Q: The target is the Streptomyces UPF0102 protein SLNWT_1632: MTTHYSTPHAPGAARRASAANRWPTGTARRHLGSYGEDLAAQYLKESGMTILERNWRSGRTGEIDIIARDGDALVICEVKTRSAHGFQHPMAAVTPAKAQRLRQLTELWLHGNGGPPPGGVRIDLIGVCVGRNLAPVIEHAKGAA

The starting design is an 82-residue minibinder: MRELFRILREDEGYSPRFARALINKLFVIEEELSSEGLTHEEFRRAAAERLLRAARRAGVPVDREQAERIVSSYMRAIQEEQ

A model of the two together, with the target as the first chain:
Amino acid sequence: MTTHYSTPHAPGAARRASAANRWPTGTARRHLGSYGEDLAAQYLKESGMTILERNWRSGRTGEIDIIARDGDALVICEVKTRSAHGFQHPMAAVTPAKAQRLRQLTELWLHGNGGPPPGGVRIDLIGVCVGRNLAPVIEHAKGAA
Amino acid sequence: MRELFRILREDEGYSPRFARALINKLFVIEEELSSEGLTHEEFRRAAAERLLRAARRAGVPVDREQAERIVSSYMRAIQEEQ
């Protein structure tokens, strides 16, 4: 179905492009997120860690982006990705609500995977910014929650 | 995006570094254009022009026909479900 495009200069005019003809932008955001997770996983491997899980889900409780092992420690990674468009804000902290959900998910994962490791568990935040330089800019906040 | 990376590496012949740079810039271009309400064809044209300029500034060799192919491949990748 084709609709007329309505512009700000003609608020009574009923001219709109059809929804099928518009380039959607919401799907791109999901792809940016998953792309950033791929970059984060590669960064963690290059840092000497072992990736144990990607996008691990437990029922309706939620999802952990990356579960990794750093020596004797289990590392729960939350990944936040952005492009280098406009003004860049510092990487946001993990909110208390998100940290609590990640701890709940971690307990569920540990129950099925042999319990707490000798080095304990930490939650890390990985910020990925793409497009500023040839390489992505990665900010790794260990123990951020 | 893994398939786009493969296309850039294998079909267009870019190094991993350059292929990643092009993908990274496409995400910036997507955000730059996101508020303009573009049609598919308007987006393709605007994004190809921006990619060509951005790649030249970054020293990544791209000609106009490549830029158009790369943007078309990006658009297909964005519309595919994961």

Where do they meet?

A: Binder helix 2 lies along target H31, L32, Y35 and L39 and reaches the loops bearing target H85 and L134. The following binder loop and helices 3 and 4 gather around target W23. All structures and binding outcomes here are computed predictions, not measurements.

Q: What does E31R/L38D/E80A do?

A: Binder E31 hydrogen-bonds to target S83 and touches H85, while binder L38 and E80 bond through their backbones to target W23 and H31, respectively. This candidate ranks far worse. No reliable pose emerges, so contacts cannot explain why.

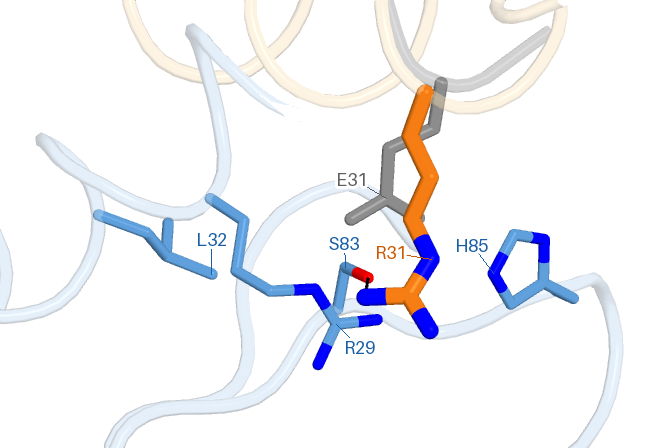
E31R beside target R29, S83 and H85, with the old side chain gray, the new orange and target residues blue. In every panel, a dashed line is a polar contact in that particular model; only those that persist from model to model count as bonds in the text.

Q: And V28P/L38Y/A77L? Binder V28 rests on target A84 and G131, and binder A77 grazes target H31.

A: Predicted affinity is much lower. Binder Y38 keeps the backbone bond, P28 meets target H85 and G131, and binder L77 has no steady partner. Proline may distort helix 2, since it cannot donate a helical hydrogen bond.

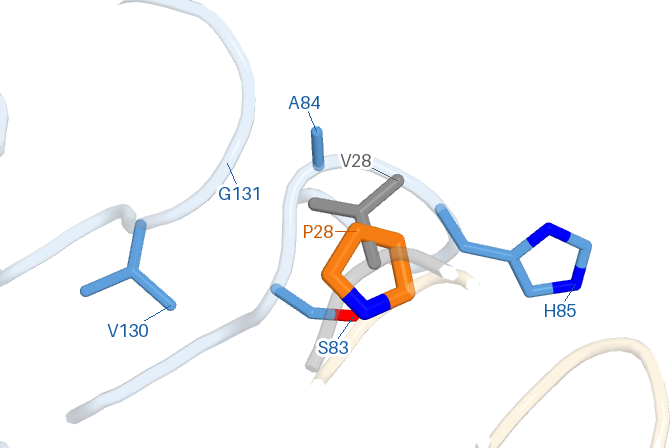
V28P near target A84, H85 and G131.

Q: What about M1F/L38V/A58E? Binder M1 lies against target H31 and Y35, and binder A58 brushes target L134.

A: It comes out far behind in the prediction, with no dependable pose. A charge beside the target leucine could be unfavorable, but the cause is unresolved.

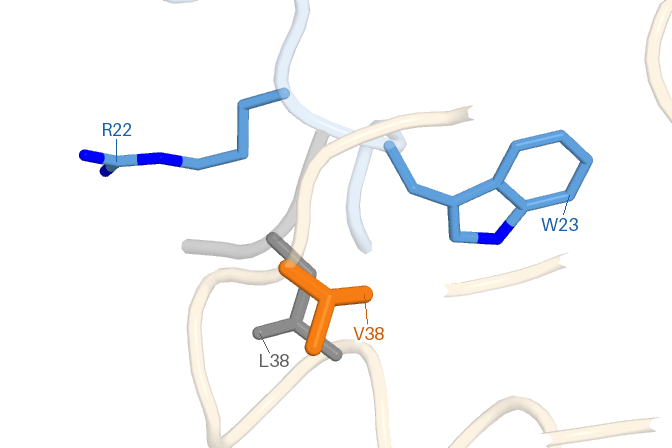
L38V beside target R22 and W23.

Q: How does E30S/A58L/Q79L fare? Binder E30 hydrogen-bonds to target W23 and touches A28; binder Q79 also meets that tryptophan.

A: It ranks better and becomes the current lead. Binder L58 now covers target N133 and L134, binder L79 meets target W23 and P24, and binder S30 just skims target A28. Binder E31 also gains a salt bridge to target R29. Added nonpolar packing at both ends of the site plausibly helps, though no mutation is isolated.

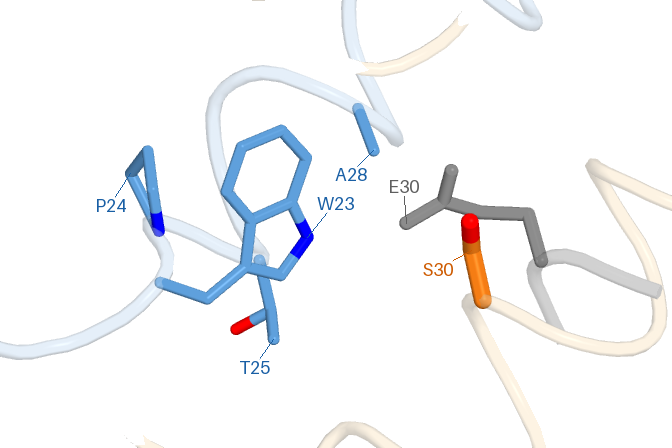
E30S near target W23 and A28.

Q: From that lead, what of F27E/E41F/E81R?

A: Binder F27 nestles among target H31, L32 and Y35; binder E81 touches the same histidine, and E41 has no partner. The predicted effect is strongly negative. The pose is uncertain, but burying a charge in place of the phenylalanine is a likely cost.

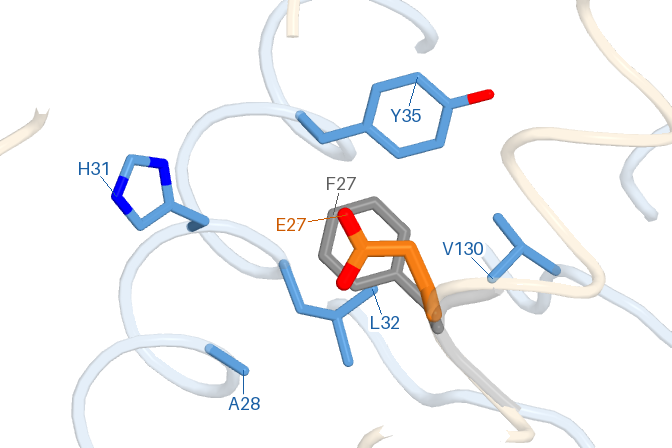
F27E laid onto the earlier pose, near target H31, L32 and Y35.

Q: And L38Y/E42I/I78F? Binder I78 fits against target W23, T27, A28 and H31, while binder E42 makes no lasting contact.

A: This ranks far below the current lead. Binder F78 additionally reaches target P24, but the pose shifts and binder M1 and I23 lose target Y35. The ring may be too bulky here.

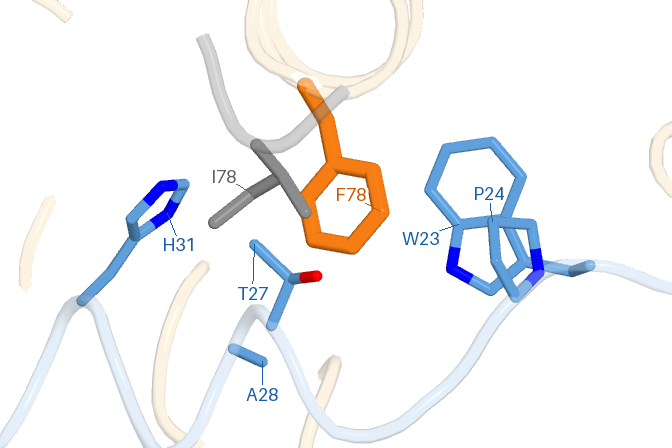
I78F among target W23, P24, T27, A28 and H31.

Q: What happens with R20L/N24I/A77D? Binder R20 lies on target Y35 and L39; binder N24 hydrogen-bonds to target Y35 and touches V130.

A: It is predicted to diminish binding sharply. Binder L20 and I24 both meet target L39 in a shifted pose, while binder D77 has no partner. Isoleucine cannot replace the hydrogen bond to the tyrosine, which may matter more than the added packing.

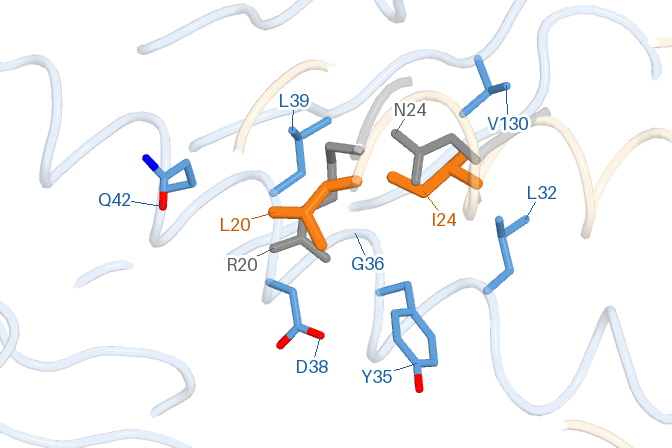
N24I and R20L near target Y35, L39 and V130, with the old binder laid onto the new pose.

Q: How about R2F/R17E/S34L?

A: Binder R2 sits near the like-charged target R54, while binder R17 and S34 touch target L134 and T25, respectively. Predicted affinity falls steeply. Binder E17 and L34 keep those contacts, F2 finds none, and F18 loses target L134. These small changes do not clearly explain the drop.

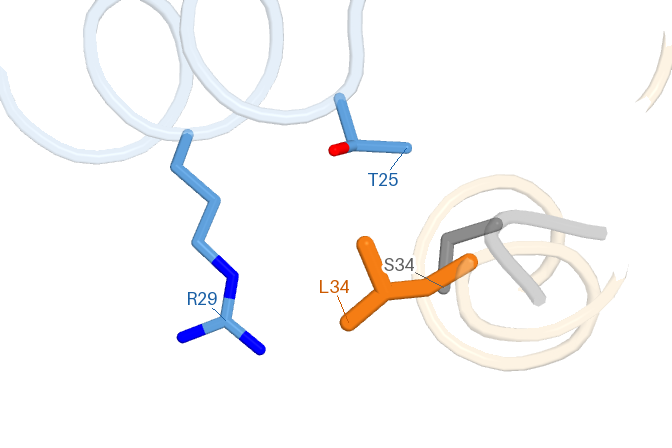
S34L beside target T25 and R29.

Q: And R20H/E42L/F43H, where binder F43 leans on target W23?

A: The candidate ranks much worse. Binder H20 hydrogen-bonds to target Y35, but binder N24 stops packing against that ring. Binder H43 still meets target W23, though a smaller, more polar ring probably covers it less well.

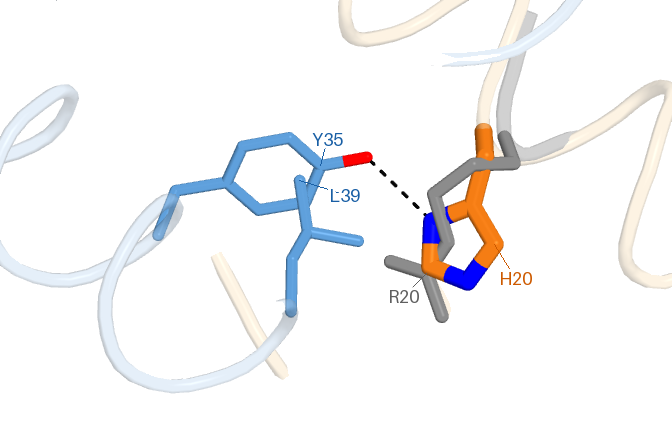
R20H beside target Y35 and L39.

Q: What does R20D/E31L/H40V give? Binder H40 touches target R22 and W23, bonding to the arginine's backbone, and binder E31 pairs with target R29.

A: A large negative effect is predicted. Binder D20 hardly reaches target Y35, binder L31 loses its salt bridge and hydrogen bond, and V40 bonds backbone to backbone with target N21. Lost reach and charge pairing are plausible causes.

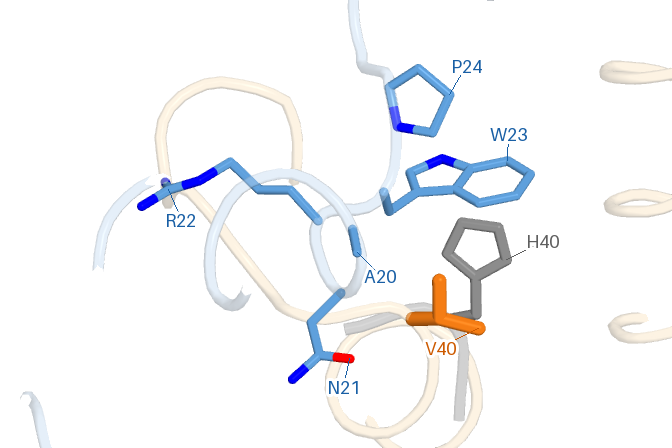
H40V near target N21, R22 and W23.

Q: What about R17H/R20I/L79Y? The old residues rest on target L134, on Y35 and L39, and on W23 and P24, respectively.

A: It falls far behind in the prediction. Binder H17 and Y79 hold no steady contact, and I20 only grazes target Y35, suggesting that packing thins across the site.

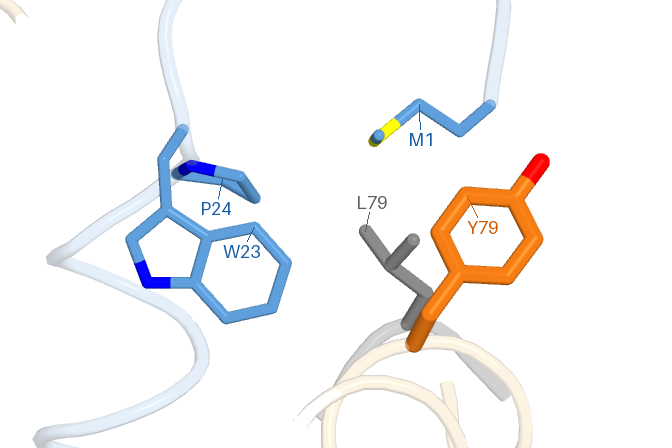
L79Y near target W23 and P24.

Q: And R17F/E31N/L58Y, which changes two neighbors of target L134 and the partner of target R29?

A: Predicted affinity is far lower. Both new rings touch target L134, but binder F18 loses it. Binder N31 hydrogen-bonds to target H85 and gives up the salt bridge. Crowding and the missing charge could each contribute.

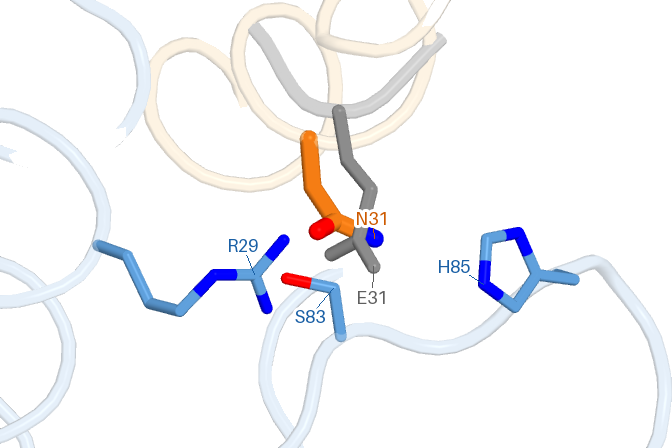
E31N beside target R29, S83 and H85.

Q: How does A21M/E42Y/F43W compare? Binder A21 sits against target L134, and binder F43 against target W23.

A: It ranks far worse. Both contacts persist and binder Y42 reaches target A14, but binder N24 loses its hold on target Y35. Larger side chains may buy peripheral contacts at the expense of central ones.

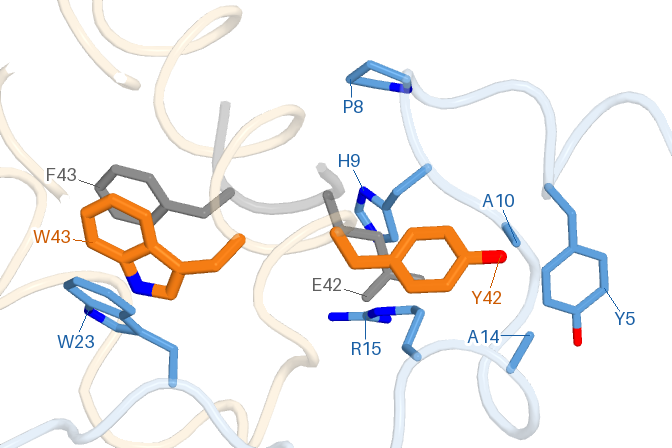
E42Y and F43W near target A14, R15 and W23.

Q: What of F43L/L58Y/Y74E? Binder Y74 lightly touches target W23 and A28, and binder L58 covers target N133 and L134.

A: Binding is predicted to diminish greatly. With no trustworthy pose, the loss of two aromatic rings near target W23 is only a possible explanation.

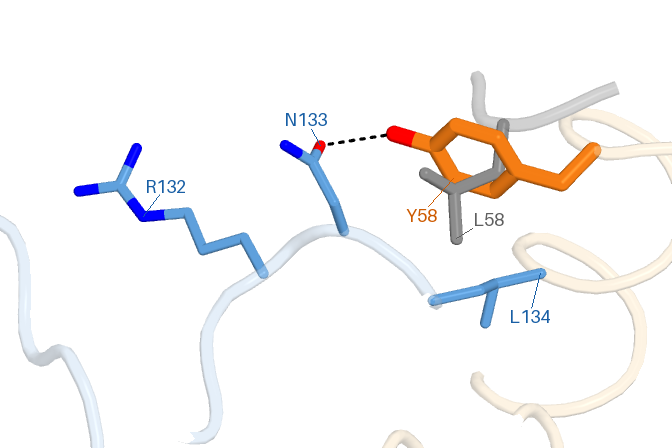
L58Y beside target R132, N133 and L134.

Q: And K25N/H40N/A77I? Binder K25 and H40 bond to the backbones of target G131 and R22, respectively.

A: The prediction is essentially unchanged, so the current lead stays. Binder N25 and N40 bond to the backbones of target R132 and W23, while binder I77 skims target H31. Binder S30 gains a hydrogen bond and I78 loses one, so the exchanges may cancel.

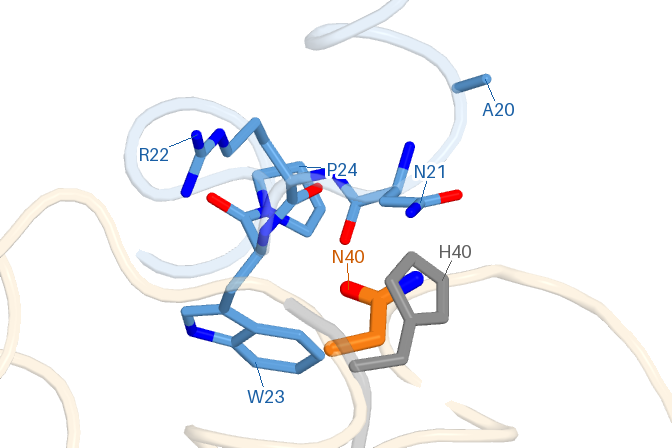
H40N near target N21, R22 and W23.

Q: What does S34N/E41Q/E42D do?

A: Of these binder residues, only S34 has a steady contact, with target T25. The candidate ranks about level and is not kept. Binder N34 adds a hydrogen bond to that threonine, perhaps worth little because water offers the same; the other two remain unengaged.

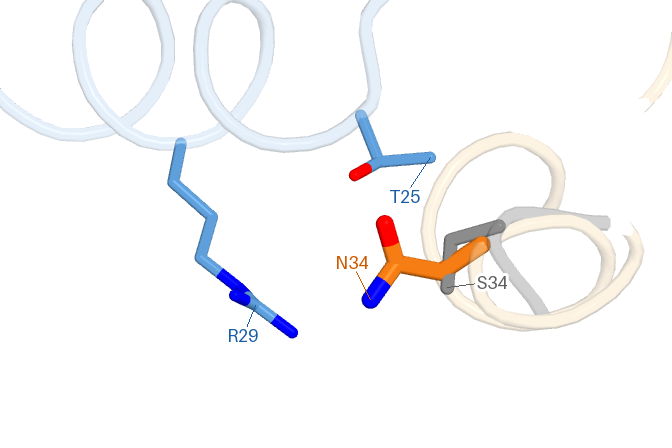
S34N beside target T25 and R29.

Q: How about R20K/E31A/T39D? Binder T39 touches target N21, and binder R20 and E31 still engage target Y35 and R29.

A: It comes out far behind, and the prediction gives no reliable pose. Alanine cannot form the salt bridge, which may be part of the reason.

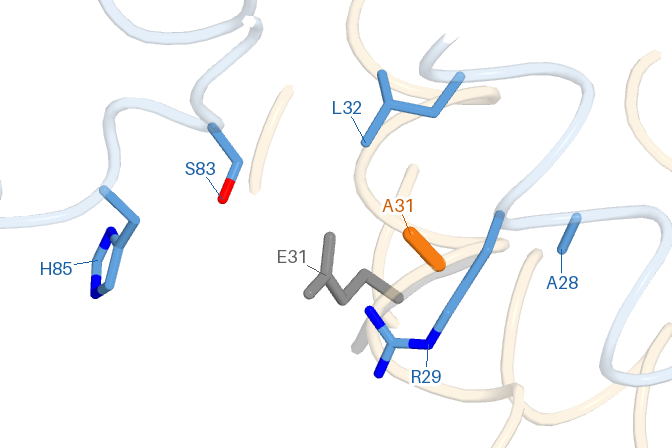
E31A near target R29, S83 and H85.

Q: And A21G/I70T/E81S? Binder A21 and E81 touch target L134 and H31, respectively; binder I70 has no partner.

A: Predicted affinity is higher, making this the current lead. The new residues make little or no contact, but binder R20 gains a hydrogen bond to target Y35, and binder N24 gains one to the backbone of target L134. Trimming side chains may let helix 2 settle closer.

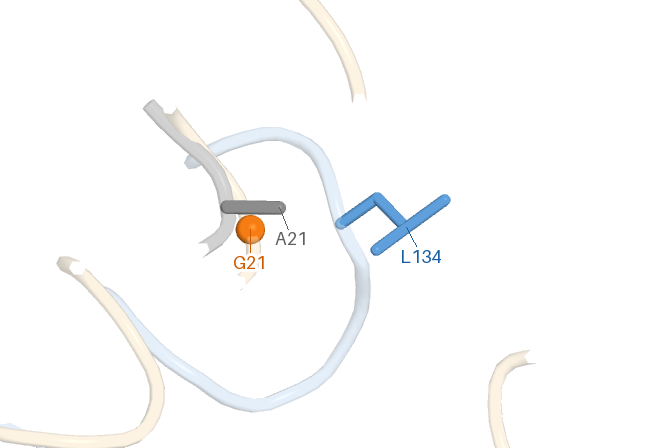
A21G beside target L134.

Q: On that lead, what does L38F/H40N/A77I do? Binder L38 pairs backbones with target W23, binder H40 touches target N21 through W23, and binder A77 grazes target H31.

A: It is predicted to boost binding and is kept. Binder F38 retains the backbone bond, N40 and S30 gain hydrogen bonds to target W23, and binder Y74 settles against it. At target H31, binder I77 stays marginal, while S81 gains a hydrogen bond and I78 loses one. A snugger enclosure of the tryptophan may explain the gain. H40N/A77I ranks level alongside K25N, but the lead differs too, so L38F cannot take sole credit.

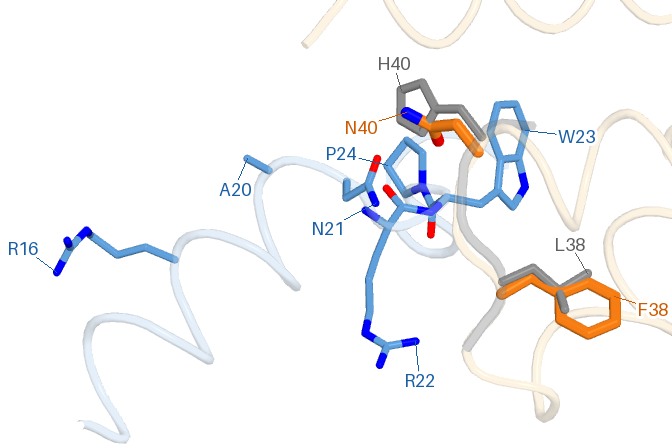
H40N and L38F near target N21, R22 and W23.

Q: Which design is best overall?

A: The one carrying A21G/E30S/L38F/H40N/A58L/I70T/A77I/Q79L/E81S, which ranks far better than the start: MRELFRILREDEGYSPRFARGLINKLFVISEELSSEGFTNEEFRRAAAERLLRAARRLGVPVDREQAERTVSSYMRIILESQ

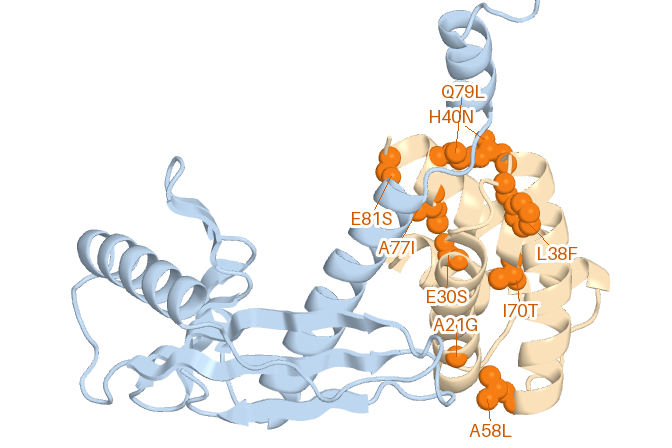
The final complex, with the target pale blue, the binder pale orange and mutated side chains as orange spheres.

Q: What does this target want from a binder?

A: The predictions favor surrounding target W23 with nonpolar and aromatic side chains, here binder F43, Y74, M75, I78 and L79, plus hydrogen bonds from S30, N40 and the backbone at 38. Around target Y35, they favor an aromatic at binder 27, a hydrogen-bonding asparagine at 24 and a long arginine at 20. Glutamate at binder 31 complements target R29, while leucine at binder 58 and a tiny residue at 21 suit target L134.

They disfavor candidates that replace binder R20, E31 or F43, put proline in helix 2, add charge at 27, or add bulk at 21 or 78. Because the mutations come in groups, each single-position preference remains an inference.